Biochemist: This site on a TfoX/Sxy family protein from Bacteroidota mixes methionines and aromatic rings with arginines and a lysine-rich tail. How does a small helical binder cover the greasy parts while satisfying the polar ones?

The target is MAGEPLILERIRNIFAAKGVEWVEKRMFGGDCFLIDDKMCLGTYRGGLLLRIDPEEENVLAEKPFVSRMIHGGRVMKGYLSIEPRAYLSDIELEFWVVKCLDFNPKAKSSKQK

The 76-residue starting binder is MYYEFLELYREFKRLMKRLRRMAEEGEDEEEIERIFKKVEELYEEIMERYEYVEDAKEYIEDLEKDLFFFVQEYRN

A model of the two together, with the target as the first chain:
Amino acid sequence: MAGEPLILERIRNIFAAKGVEWVEKRMFGGDCFLIDDKMCLGTYRGGLLLRIDPEEENVLAEKPFVSRMIHGGRVMKGYLSIEPRAYLSDIELEFWVVKCLDFNPKAKSSKQK
Amino acid sequence: MYYEFLELYREFKRLMKRLRRMAEEGEDEEEIERIFKKVEELYEEIMERYEYVEDAKEYIEDLEKDLFFFVQEYRN
Repeated sequence: MAGEPLILERIRNIFAAKGVEWVEKRMFGGDCFLIDDKMCLGTYRGGLLLRIDPEEENVLAEKPFVSRMIHGGRVMKGYLSIEPRAYLSDIELEFWVVKCLDFNPKAKSSKQK
Repeated sequence: MYYEFLELYREFKRLMKRLRRMAEEGEDEEEIERIFKKVEELYEEIMERYEYVEDAKEYIEDLEKDLFFFVQEYRN
């Protein structure tokens, strides 16, 4: 039986297949996936909020259905907001999840302090 | 929307604006940490009292983003 919400199960399946350990937490009105106590990605305003390598931001932001994250009139470097049409297929979703996973070890963490 | 909530919200935003200015101007780390702790305490009070109040929801999300992104930009 297909579960709801479908997007969370699709993300969990990718993490599980890759042997990733994660925690789920409510953040920004959605459900956030944390790895090593760092935000990786989460649901946000009907789509996904992604944490990616800031060096790839300009290239990735050129893709359709992708926007930079803006808060308080400021662009939040390394964060992209994407609409559901950016990840209709599992291949497309995995592309974005992998971008977030590749960045996560590089992300600054309060845990290392 | 409760008057008390708006007072806490405005105090949070005032302290956050001050905190961002202090970080931009390179003020003393100990003083920045002191103000940040006050901001965290206000956030905790707001959540304790208003977390389930529908009219406060969007304001609380705004405050959550303020804290999260300040930590990402400054404390990392």

Structural biologist: The structures and binding changes here are a computational model's predictions, not observations. The binder leans on its third helix, where Phe68 rests against the target's Met27, Phe28, Met39 and Tyr79, and Phe69 against the target's Met69, His71, Met76 and Tyr79. Each round mutates the current lead and is compared with it.

Biochemist: Round 1 puts E61P, D62L and F68Y into the starting binder. What happens?

Structural biologist: The calculation strongly disfavors them. No reliable pose emerges, so there are no new contacts to read. Proline may distort the helix where the binder's Glu61 meets the target's Phe28 and Gly29, but the blame cannot be apportioned. The starting design stays.

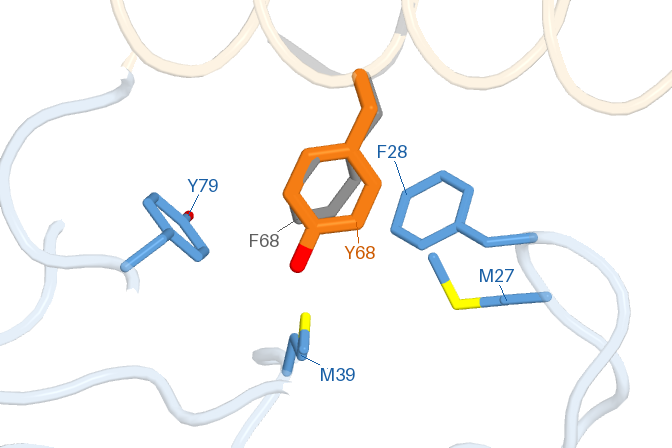
F68Y laid onto the earlier pose, with the old side chain gray, the new one orange, and target Met27, Phe28, Met39 and Tyr79 blue. The close-ups each come from a single predicted structure, whose polar contacts are dashed; the text counts only contacts that most of the models share.

Biochemist: Round 2 tries Y52D, K65L and Q72D.

Structural biologist: This set is favored and becomes the current lead. Binder Lys65 hydrogen-bonds to target Tyr44 but sits near the like-charged Arg45. Leucine removes that charge and nestles among the target's Phe28, Tyr44, Met69 and His71. Binder Asp72 turns a hydrogen bond with target Arg51 into a salt bridge and also bonds to Tyr79. Either could help; binder position 52 stays off the interface.

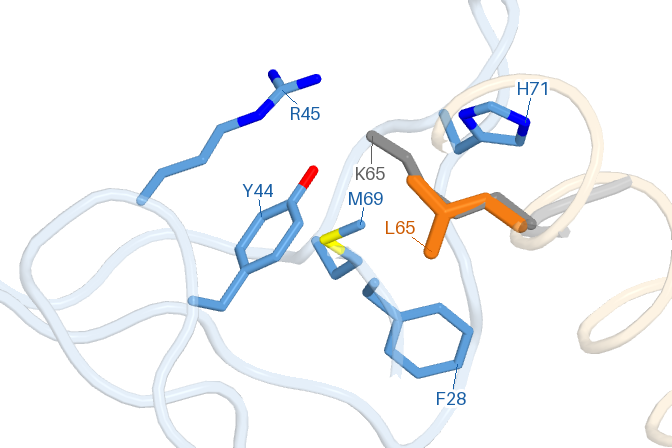
K65L among target Phe28, Tyr44, Arg45, Met69 and His71.

Biochemist: What about F36Q, D62S and E64A in round 3?

Structural biologist: They are heavily disfavored, and the pose moves. Alanine cannot make binder Glu64's hydrogen bond to the target's Phe28 backbone, and it also leaves Met27. Binder Gln36 gives up phenylalanine's contact with target Lys113, while position 62 still only grazes target His71. The lost backbone bond is a plausible cause.

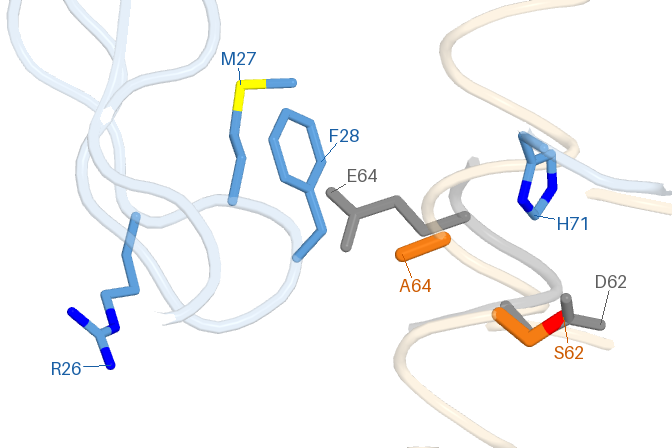
E64A and D62S with target Met27, Phe28 and His71.

Biochemist: Round 4 combines M47L, E61I and F68Y.

Structural biologist: The calculation favors these, and all are carried forward. Binder Ile61 covers target Phe28 and Gly29 as glutamate does, but without a charge beside the ring. Binder Tyr68 adds a hydrogen bond to target Tyr79, and binder Glu58 now pairs with target Arg45. Binder Leu47 makes no lasting contact.

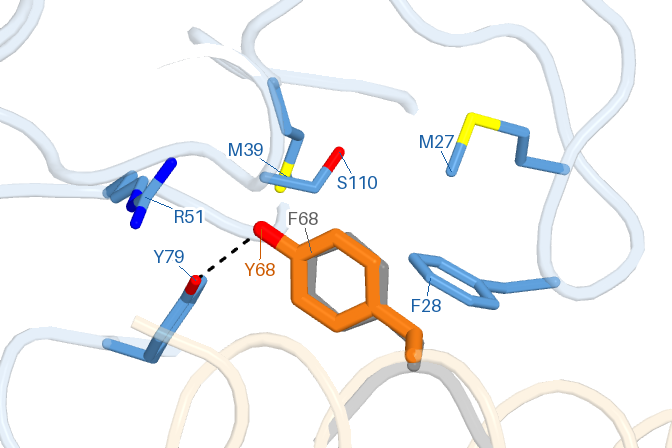
F68Y beside target Met27, Phe28, Met39 and Tyr79.

Biochemist: And E48S, D62E and Y68F in round 5?

Structural biologist: The calculation is indifferent, so the current lead stands. Binder Phe68 keeps the same packing without the bond to target Tyr79, and the other mutations hardly involve the target. The ring therefore seems to matter more than the hydroxyl, which points toward Ile61 for the previous gain.

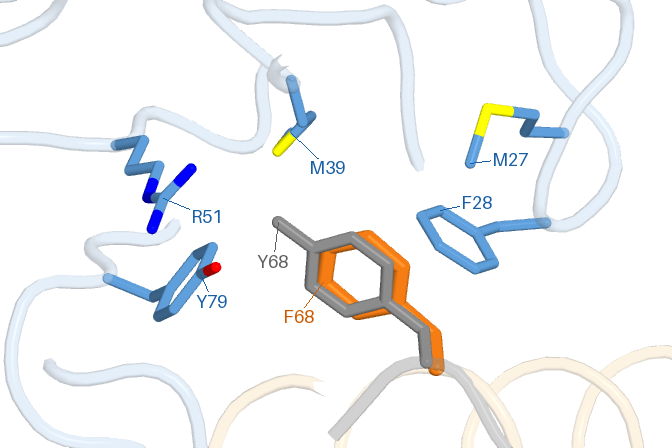
Y68F with target Met27, Phe28, Met39 and Tyr79.

Biochemist: Round 6 brings R20H, E64H and D72E.

Structural biologist: That combination is disfavored. Binder His64 retains the packing but loses the bond to the target's Phe28 backbone. Binder Glu72 keeps its polar links to target Arg51 and Tyr79, yet no longer lies against the ring. Moving binder position 20 out of reach of target Arg74 removes a like-charge pairing, evidently without compensating.

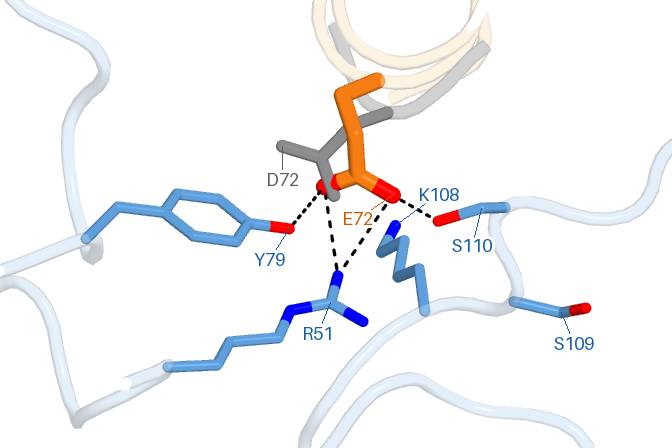
D72E near target Arg51 and Tyr79.

Biochemist: How do I61Y, D62T, D72V and E73D fare in round 7?

Structural biologist: They are disfavored by a wide margin. Binder Val72 touches target Met27 and Met39 but abandons Arg51 and Tyr79. Binder Asp73 trades the salt bridge with target Arg74 for Ser110, and binder Tyr61 leaves target Phe28 for Arg45. Binder Thr62 remains peripheral. The new contacts probably cannot replace the lost charge pairs.

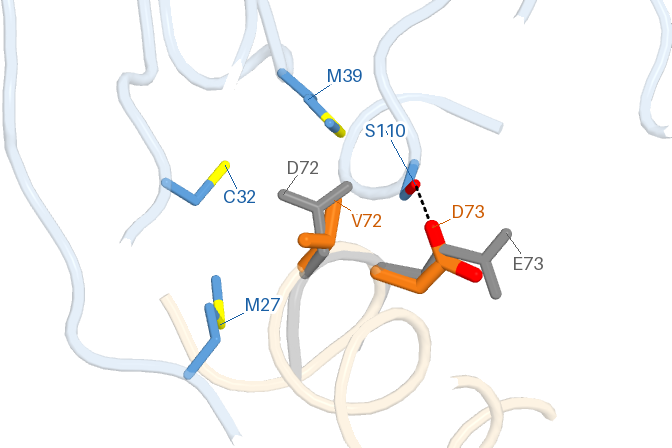
D72V and E73D, with the old binder laid onto the new pose, near target Met27, Met39 and Ser110.

Biochemist: Round 8 has R20Y, E29M, I61L and E73D.

Structural biologist: The calculation disfavors this set. Binder Asp73 does reach target Arg74 here, and binder positions 20 and 29 make little or no contact. However, binder Leu61 misses target Gly29, and binder Leu65 slips off target Tyr44. Isoleucine's branching may fit this spot better than leucine's.

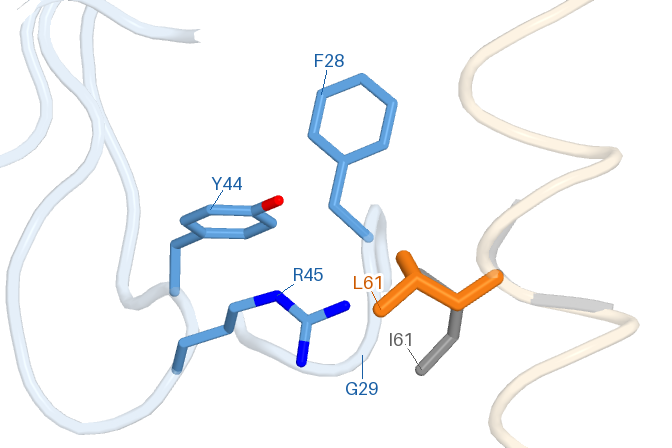
I61L with target Phe28, Gly29 and Tyr44.

Biochemist: What follows from E33R, K38E, Y68F and R75L in round 9?

Structural biologist: The result is favored and becomes the current lead. Binder Arg33, on the second helix, forms new hydrogen bonds with target Gln112 and the Lys113 backbone. Binder Leu75 rests on target Gln112 and pairs backbone to backbone with Lys113, and binder Phe36 also meets Gln112. Binder Phe68 adds a contact with target Ser110, while Glu38 touches nothing steadily. Holding the target's tail is the likeliest explanation.

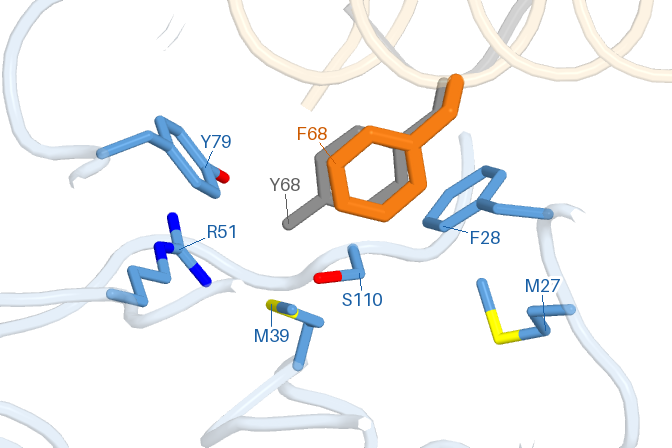
Y68F among target Met27, Phe28, Met39, Tyr79 and Ser110.

Biochemist: Round 10 introduces E64M, L65F and F68W.

Structural biologist: These are sharply disfavored by the calculation. Binder Phe65 reaches target Leu49, and binder Trp68 hydrogen-bonds to target Tyr79, but the binder's Trp68 and Asp72 no longer pack against that ring. Binder Met64 lacks the bond to target Phe28, and binder Asp66 loses its backbone bond to target His71. The larger rings may crowd their neighbors out of position.

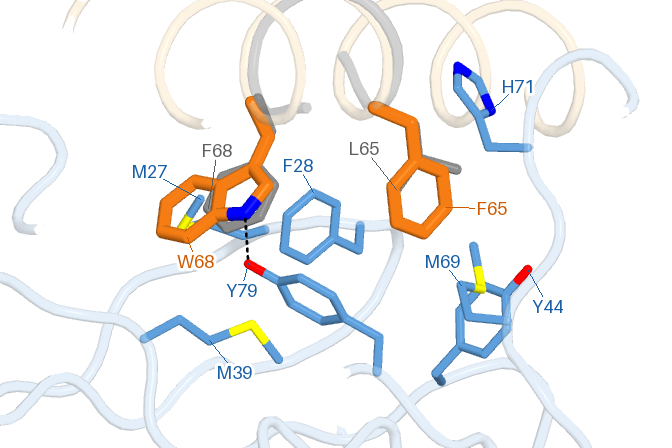
F68W and L65F with target Phe28, Tyr44, His71 and Tyr79.

Biochemist: In round 11, we have R20A, L65H and D66S.

Structural biologist: They too are strongly disfavored, with the binder settling differently. Binder His65 bonds to target Tyr44 but leaves Phe28, as does binder Ile61. Binder Ser66 retains only part of aspartate's bonding to target His71, Ala20 loses target Arg74, and the binder's Glu58 parts from target Arg45. A polar ring seems a poor substitute for leucine, though it is not tested alone.

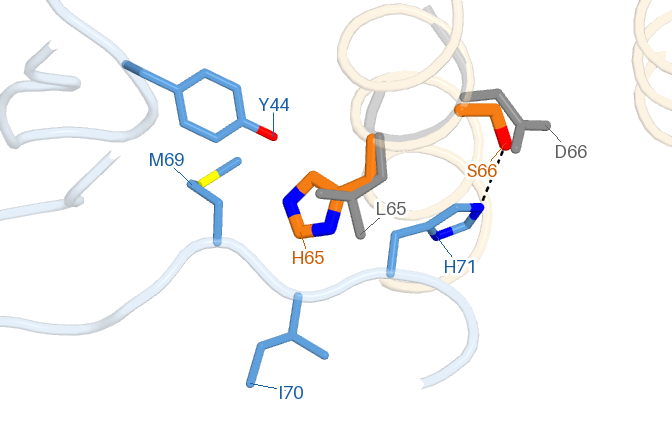
L65H and D66S, with the old binder laid onto the new pose, beside target Tyr44, Met69 and His71.

Biochemist: What of L65H, F68D and D72W in round 12?

Structural biologist: The calculation disfavors them severely and finds no trustworthy pose. Reasoning from the current lead, Asp68 would bury a charge among the target's methionines and rings, while Trp72 would remove the partner of target Arg51. His65 also makes a greasy contact more polar.

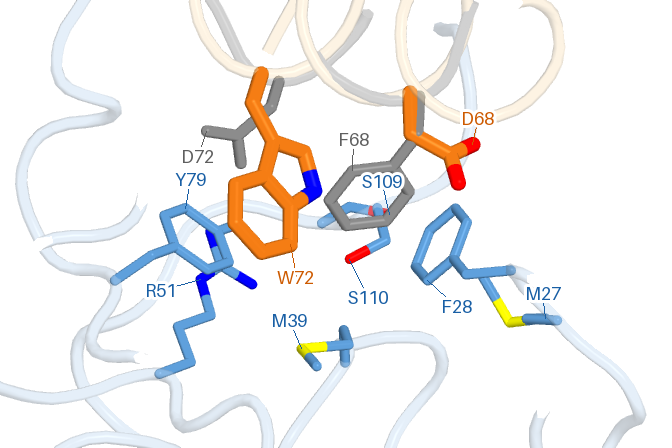
D72W and F68D laid onto the earlier pose, near target Met27, Met39, Arg51 and Tyr79.

Biochemist: Round 13 uses E58Q, E64A and L65A.

Structural biologist: Again the set is heavily disfavored. Binder Ala64 merely brushes target Phe28, and binder Ala65 cannot reach target Tyr44 or Met69. Binder Gln58 reduces the salt bridge with target Arg45 to a hydrogen bond. The small side chains probably leave this patch underfilled.

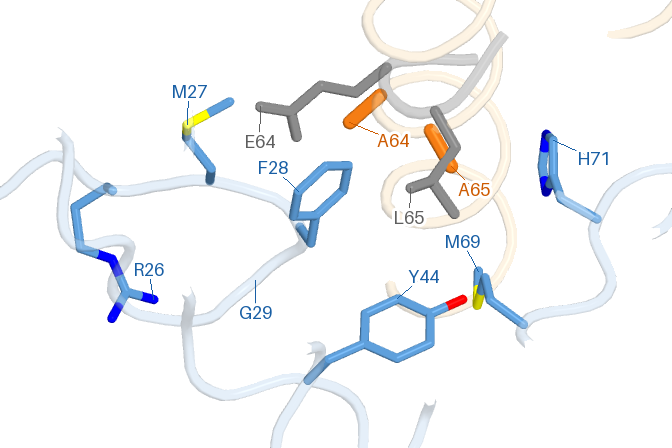
L65A and E64A with target Met27, Phe28, Tyr44 and Met69.

Biochemist: And round 14, with R33T, E73S and L75D?

Structural biologist: It is disfavored by the calculation. Binder Thr33 and Asp75 release the target's Gln112 and Lys113, and binder Ser73 loses target Arg74, although binder Glu24 picks up that arginine. Even an acid facing the basic tail apparently cannot replace the fitted contacts.

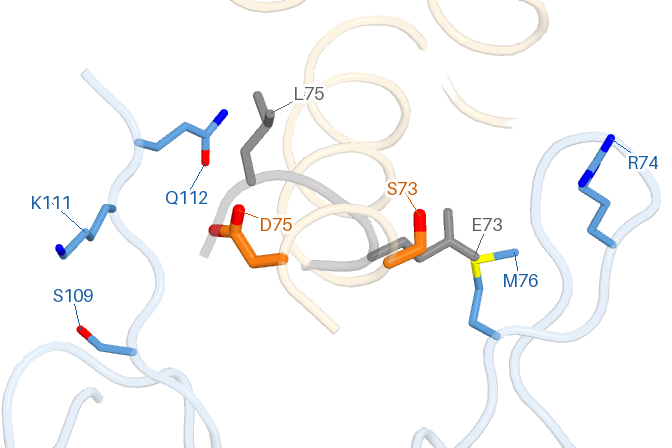
L75D and E73S near target Arg74 and Gln112.

Biochemist: Round 15 makes R20E, R33E and D62E.

Structural biologist: The calculation disfavors them. Binder Glu20 forms no salt bridge with target Arg74 and loses arginine's packing there. Binder Glu33 drops the bonds to target Gln112 and Lys113, while position 62 is as marginal as before. Opposite charge seems of little use unless the side chain reaches a partner.

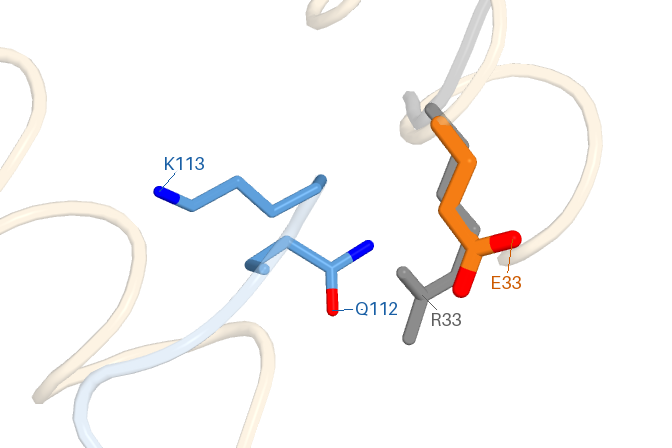
R33E with target Gln112 and Lys113.

Biochemist: How about R33E, I61E and L75R in round 16?

Structural biologist: These come out disfavored. Binder Glu33 bonds to target Gln112 this time, but not Lys113, and binder Arg75 scarcely meets the tail. Binder Glu61 loses target Gly29 and gains a salt bridge to Arg45, but binder Glu58 loses its own. That looks like an exchange of partners, with the tail held more loosely.

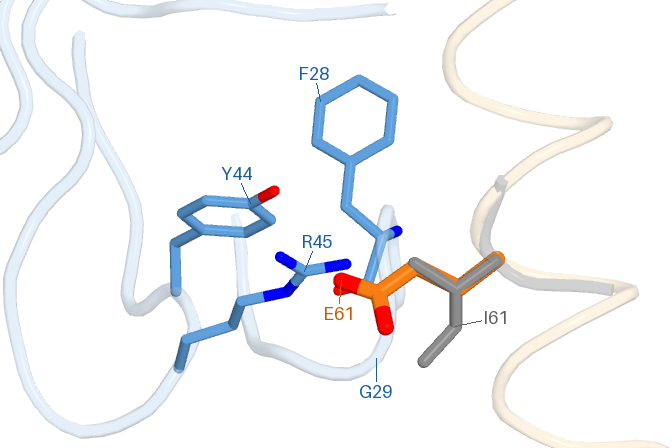
I61E beside target Phe28, Gly29 and Arg45.

Biochemist: Round 17 tries R20E, I61Y, D66Y and N76I.

Structural biologist: The calculation strongly disfavors this variant, and the pose changes. Binder Tyr61 again leaves target Phe28 for Arg45, Tyr66 loses aspartate's bonds to target His71, and Glu20 makes no contact. Binder Ile76 gains backbone bonds to target Ser110 and Lys111, but binder Glu64 loses its hold on target Met27 and Phe28, which may cost more.

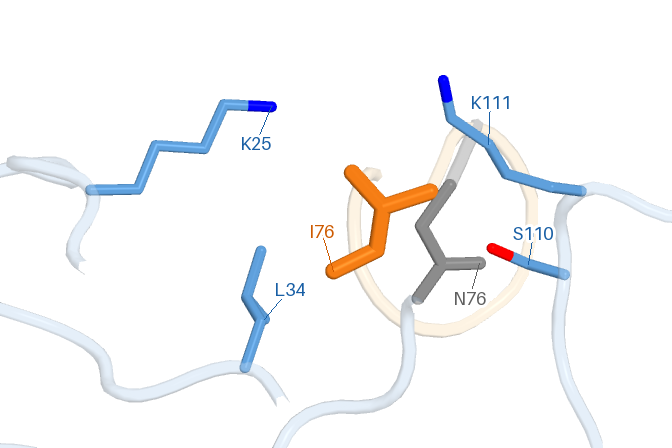
N76I, with the old binder laid onto the new pose, near target Ser110 and Lys111.

Biochemist: Which design comes out best?

Structural biologist: The one from round 9, with a confidently modelled interface and predicted binding far better than the start's. It carries E33R, K38E, M47L, Y52D, E61I, K65L, Q72D and R75L.

Its sequence is MYYEFLELYREFKRLMKRLRRMAEEGEDEEEIRRIFKEVEELYEEILERYEDVEDAKEYIIDLELDLFFFVDEYLN

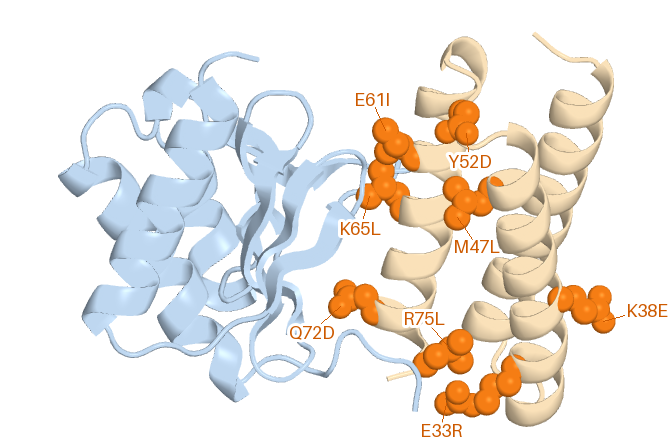
The final complex, with the target pale blue, the binder pale orange, and side chains that differ from the start as orange spheres.

Biochemist: So what does this target want?

Structural biologist: The predictions favor a fitted hydrophobic face on the binder's third helix: isoleucine at 61 over target Phe28 and Gly29, leucine at 65 beside target Tyr44, and phenylalanine or tyrosine at 68 against the methionines. Binder Phe69 completes that face but is never varied.

Around it, they favor precisely placed acids: binder Glu64 for the target's Phe28 backbone, Asp66 for His71, and binder Glu58, Asp72 and Glu73 for target Arg45, Arg51 and Arg74, respectively. Binder Arg33 and Leu75 hold the target's tail.

Because the mutations come in groups, individual assignments remain inferences. Still, the predictions argue against proline within the contact helix, against oversized, undersized or polar replacements in the hydrophobic face, and against adding acids merely because the target is basic. Every variant that replaces Glu64 is disfavored, which suggests keeping its backbone bond.